# Fitting a Nanobody to a Kangiella Thioredoxin Family Protein

How do you grip a surface that is both oily and charged? Our target, a thioredoxin family protein from Kangiella, presents a helix on which glutamates sit among nonpolar side chains, with a loop and a β-strand nearby. A binder has to cover the greasy parts while offering new partners to any polar groups it takes away from water.

Here is the target: MPNREEIILYTTFGCHLCEQVEAMIFALNEKKNLTKTHEVIAFDIIDDEKILEEYRTTIPVLKNRTTNEKLFWPFTFEELEKWFYRS

And here is our starting nanobody: QVQLQESGGGLVQAGGSLRLSCAASGRTISTAILGWFRQAPGKEREFVAAVGSRTGGTYNADSVKGRFTISRDNAKNTVSLQMNSLKPEDTAVYYCAALERDGSGVLGLIYWGQGTQVTVSS

In silico complex, binder last:
């Protein structure tokens, strides 16, 4: 099985900006074949009290689960791409 | 499996408008991220616009920002692209696409339509 980087998108129901980020990820996937190298999983922040407290005012947030590096809105498509593919 | 079918393409003069539509069959696409892509002759396929699965959050490529609007209608199992202020450089085959989660919940399943030709004359 390929070792893909695990990426968490912190989101919640009704988050319009979170859906914009999902749309940007679709665009990035087509440009770079993102899903071959990354697993992108949405996590609803209401499902964990500590996660909710940490992120409720900052979603959407992307987090690399291995490196603990985070990307906070706002960001451009170019910033998103650089974040996914930084060496 | 999902099958996607585009309609609404054609020939239009610069400055004109077209509305593309994409119908899904086989099953619903209400949970998919939906998008439009295009490919001009001799060029790589490029992203145009996409819309998220629930509230309709959207993202448009810079080249079409302010001119194209993506929308979805989950009740009709469709996604549409309203194209205004068309330019000759918008000439391309336009493809509808859906991105879904696999059986493990990870994004990665993509389905493509057959494409519809849009030709913008000067």
């Amino acid at each position: 099985m390929p070792n893909r980087e695990e990426i968490i998108l912190y989101t919640t129901f009704g988050c319009h900006l979170c859906e914009q980020v999902e749309a940007m990820i679709f665009a990035l996937n087509e440009k770079k074949n993102l899903t071959k190298t990354h697993e992108v999983i949405a996590f609803d922040i209401i499902d964990d009290e500590k996660i909710l407290e940490e992120y409720r005012t900052t979603i959407p947030v992307l987090k690399n689960r291995t490196t603990n590096e985070k990307l906070f809105w706002p960001f451009t498509f170019e910033e998103l791409e650089k974040w996914f593919y930084r060496s | 499996q999902v099958q996607l079918q585009e309609s609404g393409g054609g020939l239009v003069q610069a400055g004109g408008s077209l509305r593309l539509s994409c119908a899904a069959s086989g099953r619903t696409i209400s949970t998919a991220i939906l998008g439009w892509f295009r490919q001009a002759p001799g060029k790589e396929r490029e992203f145009v616009a996409a819309v998220g699965s629930r509230t309709g959050g959207t993202y448009n490529a810079d080249s079409v920002k302010g001119r194209f609007t993506i929308s979805r209608d989950n009740a009709k199992n469709t996604v549409s692209l309203q194209m205004n202020s068309l330019k000759p450089e918008d000439t391309a085959v336009y493809y509808c696409a859906a991105l879904e989660r696999d059986g493990s919940g990870v994004l990665g399943l993509i389905y493509w339509g057959q494409g519809t030709q849009v030709t913008v004359s000067s």

Nobody has measured binding here, and every structure and outcome comes from a prediction model. We compare each candidate with the parent, meaning the best design so far. Residues are numbered sequentially along each chain, without an antibody numbering scheme.

## 1. G52Y and S53Q

Given G52Y and S53Q, the model expects greatly diminished binding. In the parent, these two CDR2 residues only graze the target's Glu19. With both enlarged, the nanobody cannot be placed reliably, so we have no new contacts to read. Crowding is plausible, but we cannot blame either substitution alone. We keep the starting design.

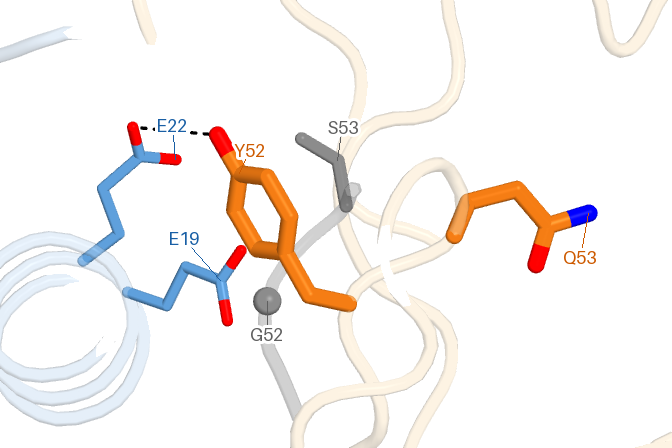
G52Y and S53Q near the target's Glu19 and Glu22, with old side chains in gray, new ones in orange and target residues in blue. The close-ups each come from a single predicted structure, whose polar contacts are dashed; some don't hold up in repeat predictions, and the text doesn't count them.

## 2. T55L and L107M

Against the parent, T55L with L107M is predicted to make a poorer binder. Thr55 in CDR2 hydrogen-bonds to the target's Glu19 through both backbone and side chain. Leucine, having no hydroxyl, keeps only the backbone bond. In CDR3, Met107 preserves the backbone pairing with the target's Val40 and also reaches its Ile25. The missing hydroxyl is the natural suspect, though the substitutions come together. Neither is kept.

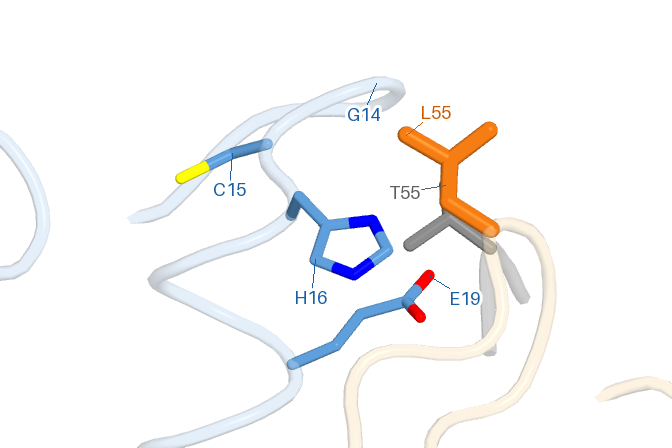
T55L beside the target's Gly14, Cys15, His16 and Glu19.

## 3. G57A

Should the binder carry G57A, its predicted affinity holds about steady. Alanine retains this CDR2 position's backbone hydrogen bond to Glu19 of the target and adds packing against His16, Glu19 and Gln20 there. Notice that touching more of the target need not improve a design. The parent stays.

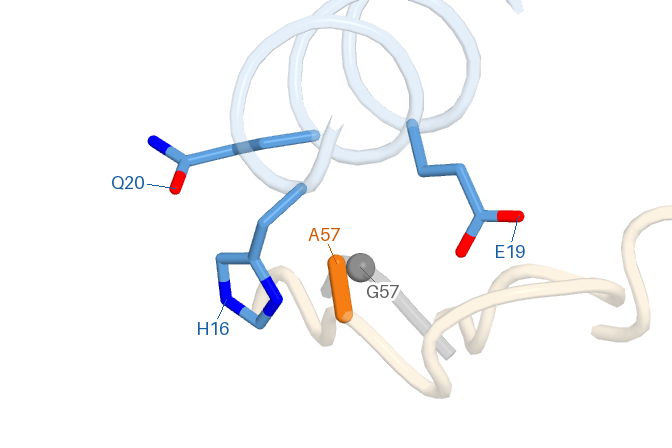
G57A with the target's His16, Glu19 and Gln20.

## 4. R54I and I110V

With R54I and I110V, modelled engagement with the target intensifies. Like the arginine before it, Ile54 in CDR2 lies against the target's Phe13 and bonds through its backbone to the target's Glu19. A compact hydrocarbon may simply suit that ring better than a long, flexible, charged chain.

In CDR3, Ile110 skims the target's Glu30, whereas Val110 skims its Phe26 and Asn29. Elsewhere, binder Ile33 gains contact with target Ala23, and binder Gly105 pairs backbones with target Ala42. This candidate alone cannot divide the credit. Both substitutions enter the new parent.

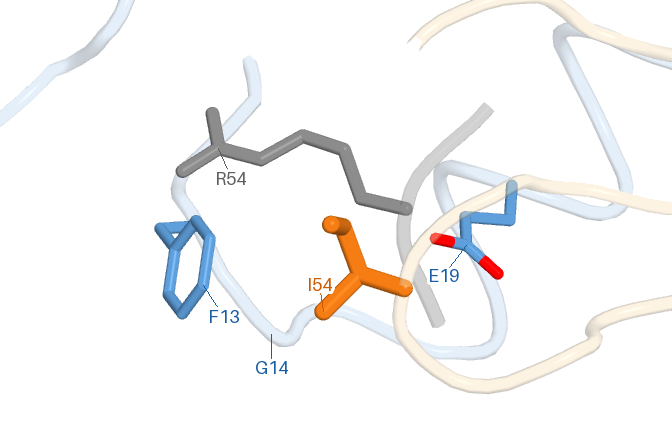
R54I beside the target's Phe13, Gly14 and Glu19.

## 5. G52N and L107M

The model's output for G52N with L107M is severely impaired binding. The parent's Gly52 brushes target Glu19, and its Leu107 pairs with target Val40, but this candidate has no trustworthy placement. Since Met107 allowed a defined complex in candidate 2, and both unplaced candidates replace Gly52, suspicion falls on position 52. Perhaps the loop needs glycine's small size or backbone freedom. We discard both substitutions.

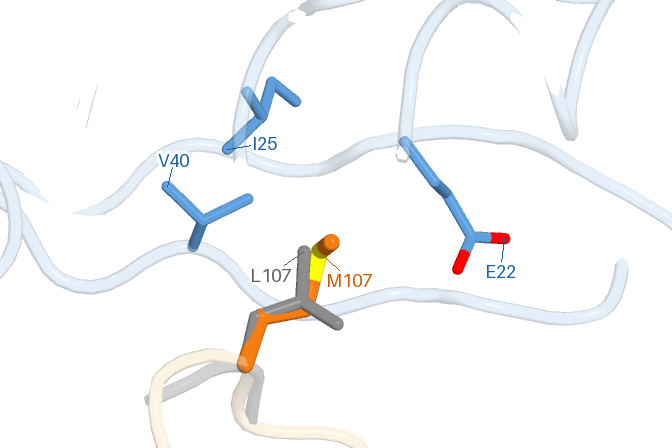
L107M with the target's Glu22, Ile25 and Val40.

## 6. I33L

Given I33L, we expect weaker binding from the model's assessment. Ile33 in CDR1 rests on Glu22, Ala23 and Phe26 of the target helix. Leucine keeps the first two and loses the aromatic ring. These side chains are isomers, so the difference probably lies in where they branch. We retain isoleucine.

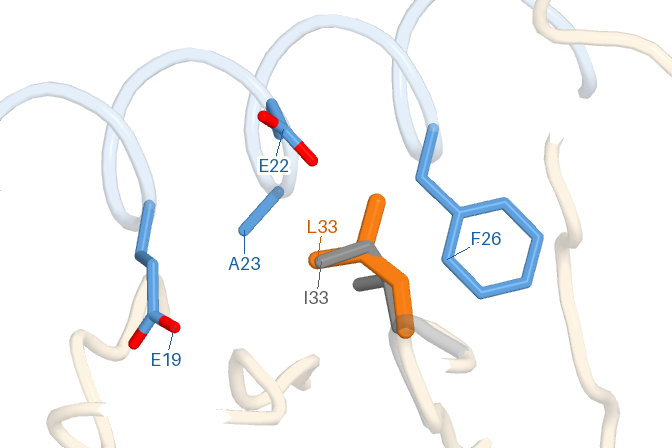
I33L facing the target's Glu19, Glu22, Ala23 and Phe26.

## 7. S53P

Compared with the parent, S53P is predicted to give a better binder. Serine at this CDR2 position hardly meets the target's Glu19, while proline settles against it. Proline's ring also restricts the backbone, which may hold the neighboring hydrogen-bond donors ready for that glutamate. S53P joins R54I and I110V in the parent.

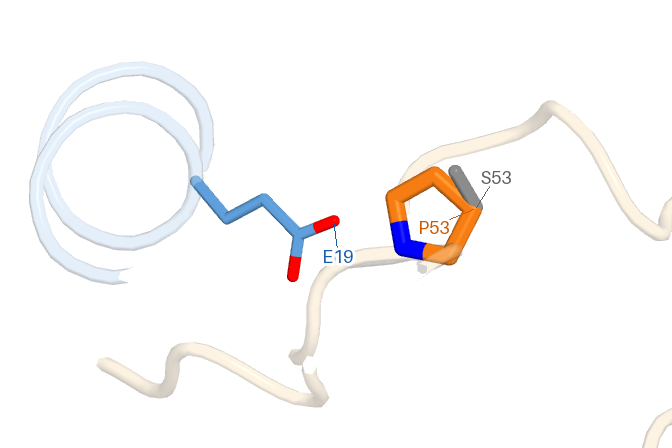
S53P next to the target's Glu19.

## 8. P53S and G57S

Should the binder carry P53S and G57S, its computed affinity falls. Position 53 returns to a glancing contact with target Glu19. Ser57 gives up glycine's backbone bond to that glutamate, instead touching target His16 and bonding to its backbone. Undoing the proline could explain the decline by itself, so we cannot call Ser57 harmful. The parent stands.

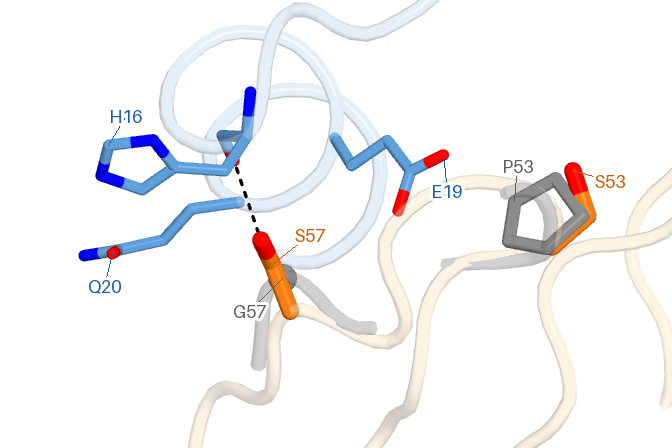
P53S and G57S near the target's His16, Glu19 and Gln20.

## 9. I54R

The I54R variant's predicted engagement fades. Either side chain at position 54 meets the target's Phe13, and the backbone bond to its Glu19 persists, although binder Ile33 loses touch with target Ala23. This reversal isolates a preference for isoleucine over arginine, even though the local contacts do not explain it. Ile54 stays.

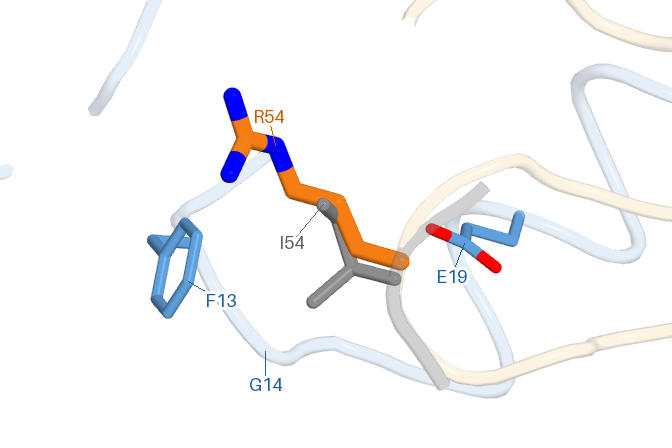
I54R with the target's Phe13, Gly14 and Glu19.

## 10. Y59I

For Y59I, the model reports sharply impaired binding. Tyr59 in CDR2 spans the target's Ala23, Met24, Ala27 and Phe77. Isoleucine keeps the first two and picks up target Gln20, but loses Ala27 and Phe77. Binder Ala50 also comes away from target Ala23. A short, branched side chain apparently cannot cover this nonpolar patch as a broad ring does. We keep tyrosine.

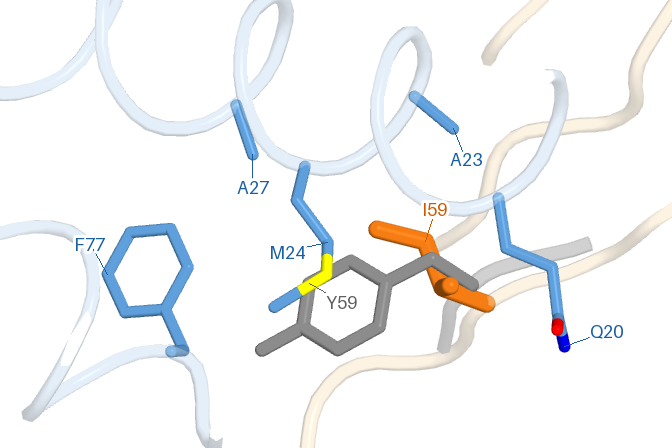
Y59I among the target's Gln20, Ala23, Met24, Ala27 and Phe77.

## 11. P53Y and V110Y

Given P53Y and V110Y, the model expects essentially unaltered binding. Tyr53 makes only slight contact with target Glu19, where proline sat snugly, and binder Gly57 loses its bond to that residue. Meanwhile, Val110, which in this parent rests on target Phe26, becomes a tyrosine that also reaches target Asn29. A loss and a gain may cancel, but we cannot separate them. Neither substitution goes forward.

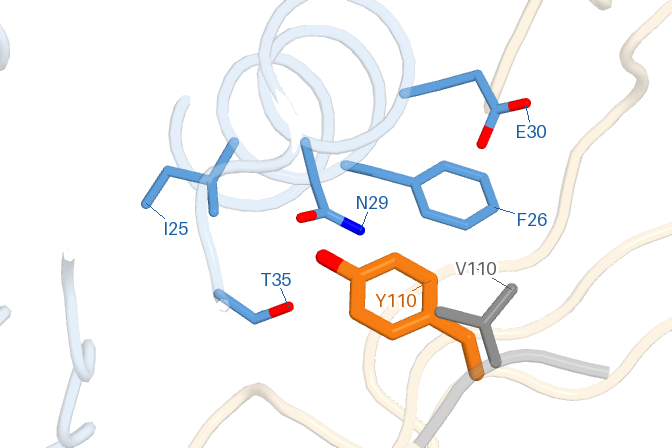
V110Y near the target's Phe26, Asn29 and Glu30.

## 12. G57R

Against the parent, G57R is predicted to leave binding much the same. Arginine forfeits the backbone bond to target Glu19, but lies along the target's His16 and Gln20 and hydrogen-bonds to the latter. Binder Tyr59 trades target Phe77 for Gln20, suggesting that losing Phe77 is not the whole story in candidate 10. Position 57 seems to have room to spare, but we retain glycine.

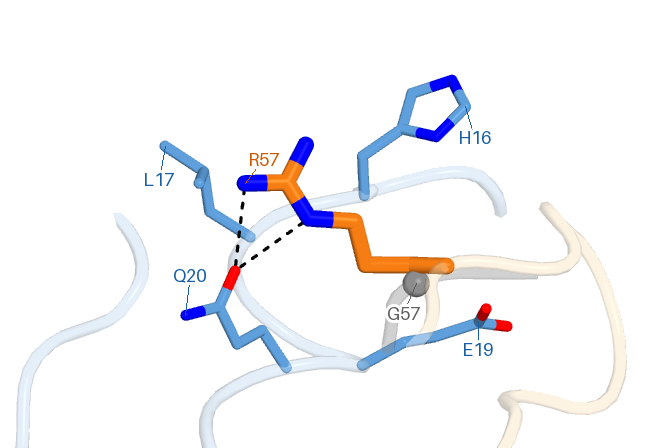
G57R beside the target's His16, Leu17, Glu19 and Gln20.

## 13. A97W

Should the binder carry A97W, its affinity is expected to stay roughly level. At the base of CDR3, alanine and tryptophan both touch the target's Phe26. With the larger residue, binder Ile33 loses target Ala23 and Phe26, while new contacts appear, including a backbone bond from binder Ser104 to target Ala42. The bulk seems to redistribute contacts without net benefit, and the parent is unchanged.

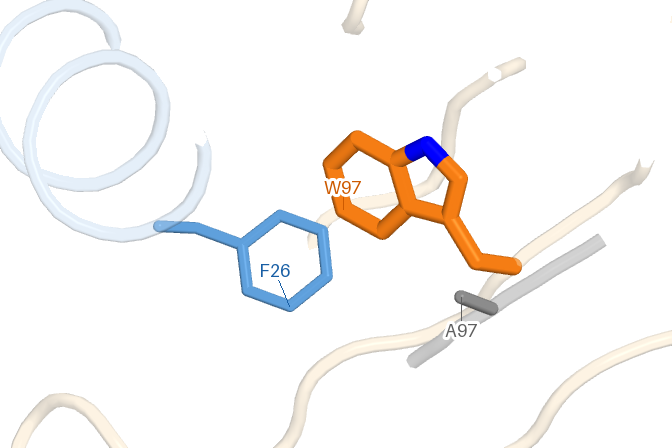
A97W against the target's Phe26.

## 14. T55S

The T55S variant's modelled engagement remains about steady. In this parent, Thr55 touches the target's Gly14 and His16 and hydrogen-bonds with its His16 and Glu19. Serine keeps all those partners. Taken with the leucine in candidate 2, this suggests that the hydroxyl matters more than the methyl group. We continue with threonine.

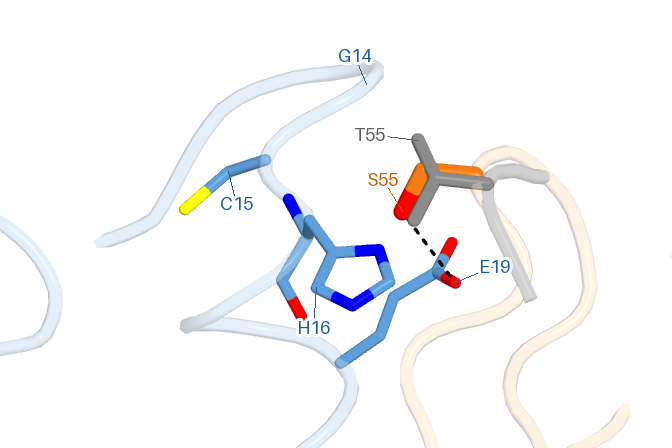
T55S with the target's Gly14, Cys15, His16 and Glu19.

## 15. V106L

The model's output for V106L is practically unaltered binding. Either CDR3 side chain leans on the target's Glu39, and neighboring Leu107 of the binder gains contact with target Ala42. An extra carbon beside a charged residue plausibly has little to offer. Valine remains.

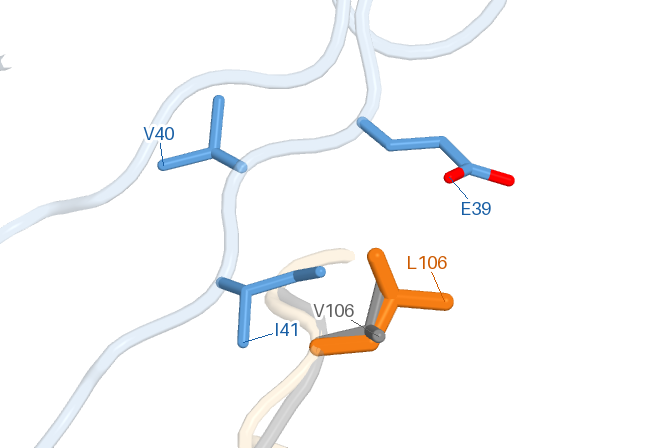
V106L alongside the target's Glu39, Val40 and Ile41.

## 16. I54R and V110I

Given I54R and V110I, the model expects much weaker binding. Both positions keep their target partners: Phe13 and Glu19 for 54, and Phe26 for 110. Elsewhere, binder Ile33 loses target Ala23, and CDR3 contacts shift, with Gly105 releasing target Ala42 and Arg101 bonding to the backbone of target Val40.

Recall that I54R alone costs this same parent less. We can infer that valine is preferable to isoleucine at 110, at least alongside Arg54, perhaps through how CDR3 sits. We keep neither reversal.

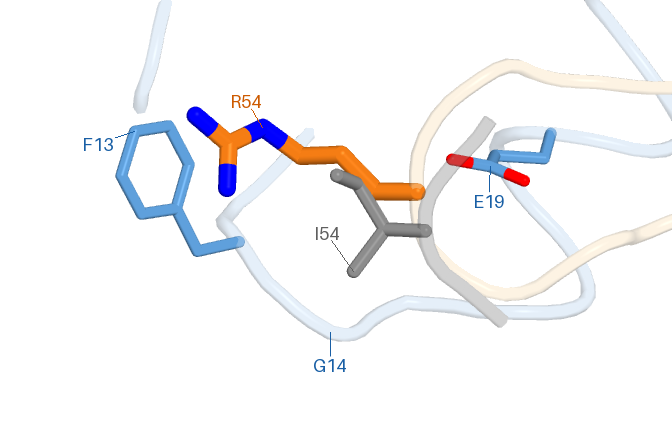
I54R near the target's Phe13, Gly14 and Glu19.

## 17. G105N

Set against the parent, G105N is predicted to yield a better binder. Gly105 in CDR3 pairs backbones with target Ala42, whereas Asn105 lies against target Ile41. Now follow the neighbors. Binder Ser104 takes over the bond to Ala42, and binder Val106 leaves target Glu39 to replace Leu107 as the backbone partner of target Val40. The pairing has slipped by one residue along the strand, and the benefit may come from that new register. We carry this substitution forward.

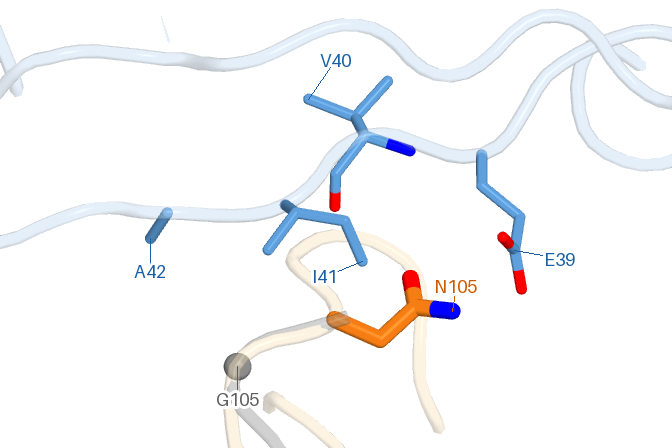
G105N beside the target's Glu39, Val40, Ile41 and Ala42.

## What this target wants

The best design overall combines S53P, R54I, G105N and I110V. It is predicted to bind far better than the start, with a confidently modelled interface.

Here is its sequence: QVQLQESGGGLVQAGGSLRLSCAASGRTISTAILGWFRQAPGKEREFVAAVGPITGGTYNADSVKGRFTISRDNAKNTVSLQMNSLKPEDTAVYYCAALERDGSNVLGLVYWGQGTQVTVSS

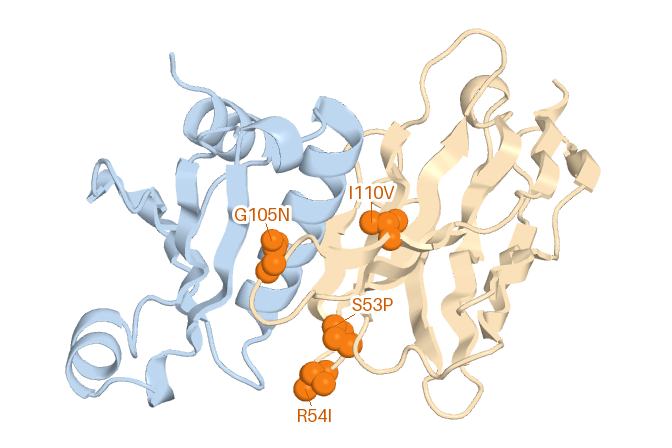
The final complex, with the target in pale blue, the binder in pale orange and the side chains that differ from the start as orange spheres.

So what do the predictions favor? First, they favor a CDR2 loop that surrounds the target's Glu19 with backbone hydrogen bonds from positions 54 to 57. That loop does best with proline at 53, isoleucine at 54 against target Phe13, and probably glycine at 52 and a small hydroxyl-bearing residue at 55. Position 57 is more forgiving.

Second, they favor well-shaped nonpolar cover for the target helix: the binder's aromatic Tyr59 over Ala23 and Met24, and its β-branched Ile33 and Val110 against Phe26. Charge is met by salt bridges from binder Arg45 to target Glu30 and from binder Arg101 to target Glu22, although no candidate tests those arginines.

Third, they favor CDR3 pairing its backbone with the target strand, through binder positions 104 and 106, with Asn105 between them against target Ile41.

The predictions argue against arginine at 54, leucine at 33 and especially isoleucine at 59. On the less direct evidence of paired substitutions, they also discourage enlarging Gly52 or removing the hydroxyl at 55. Extra bulk at 57, 97 or 106 brings no predicted gain.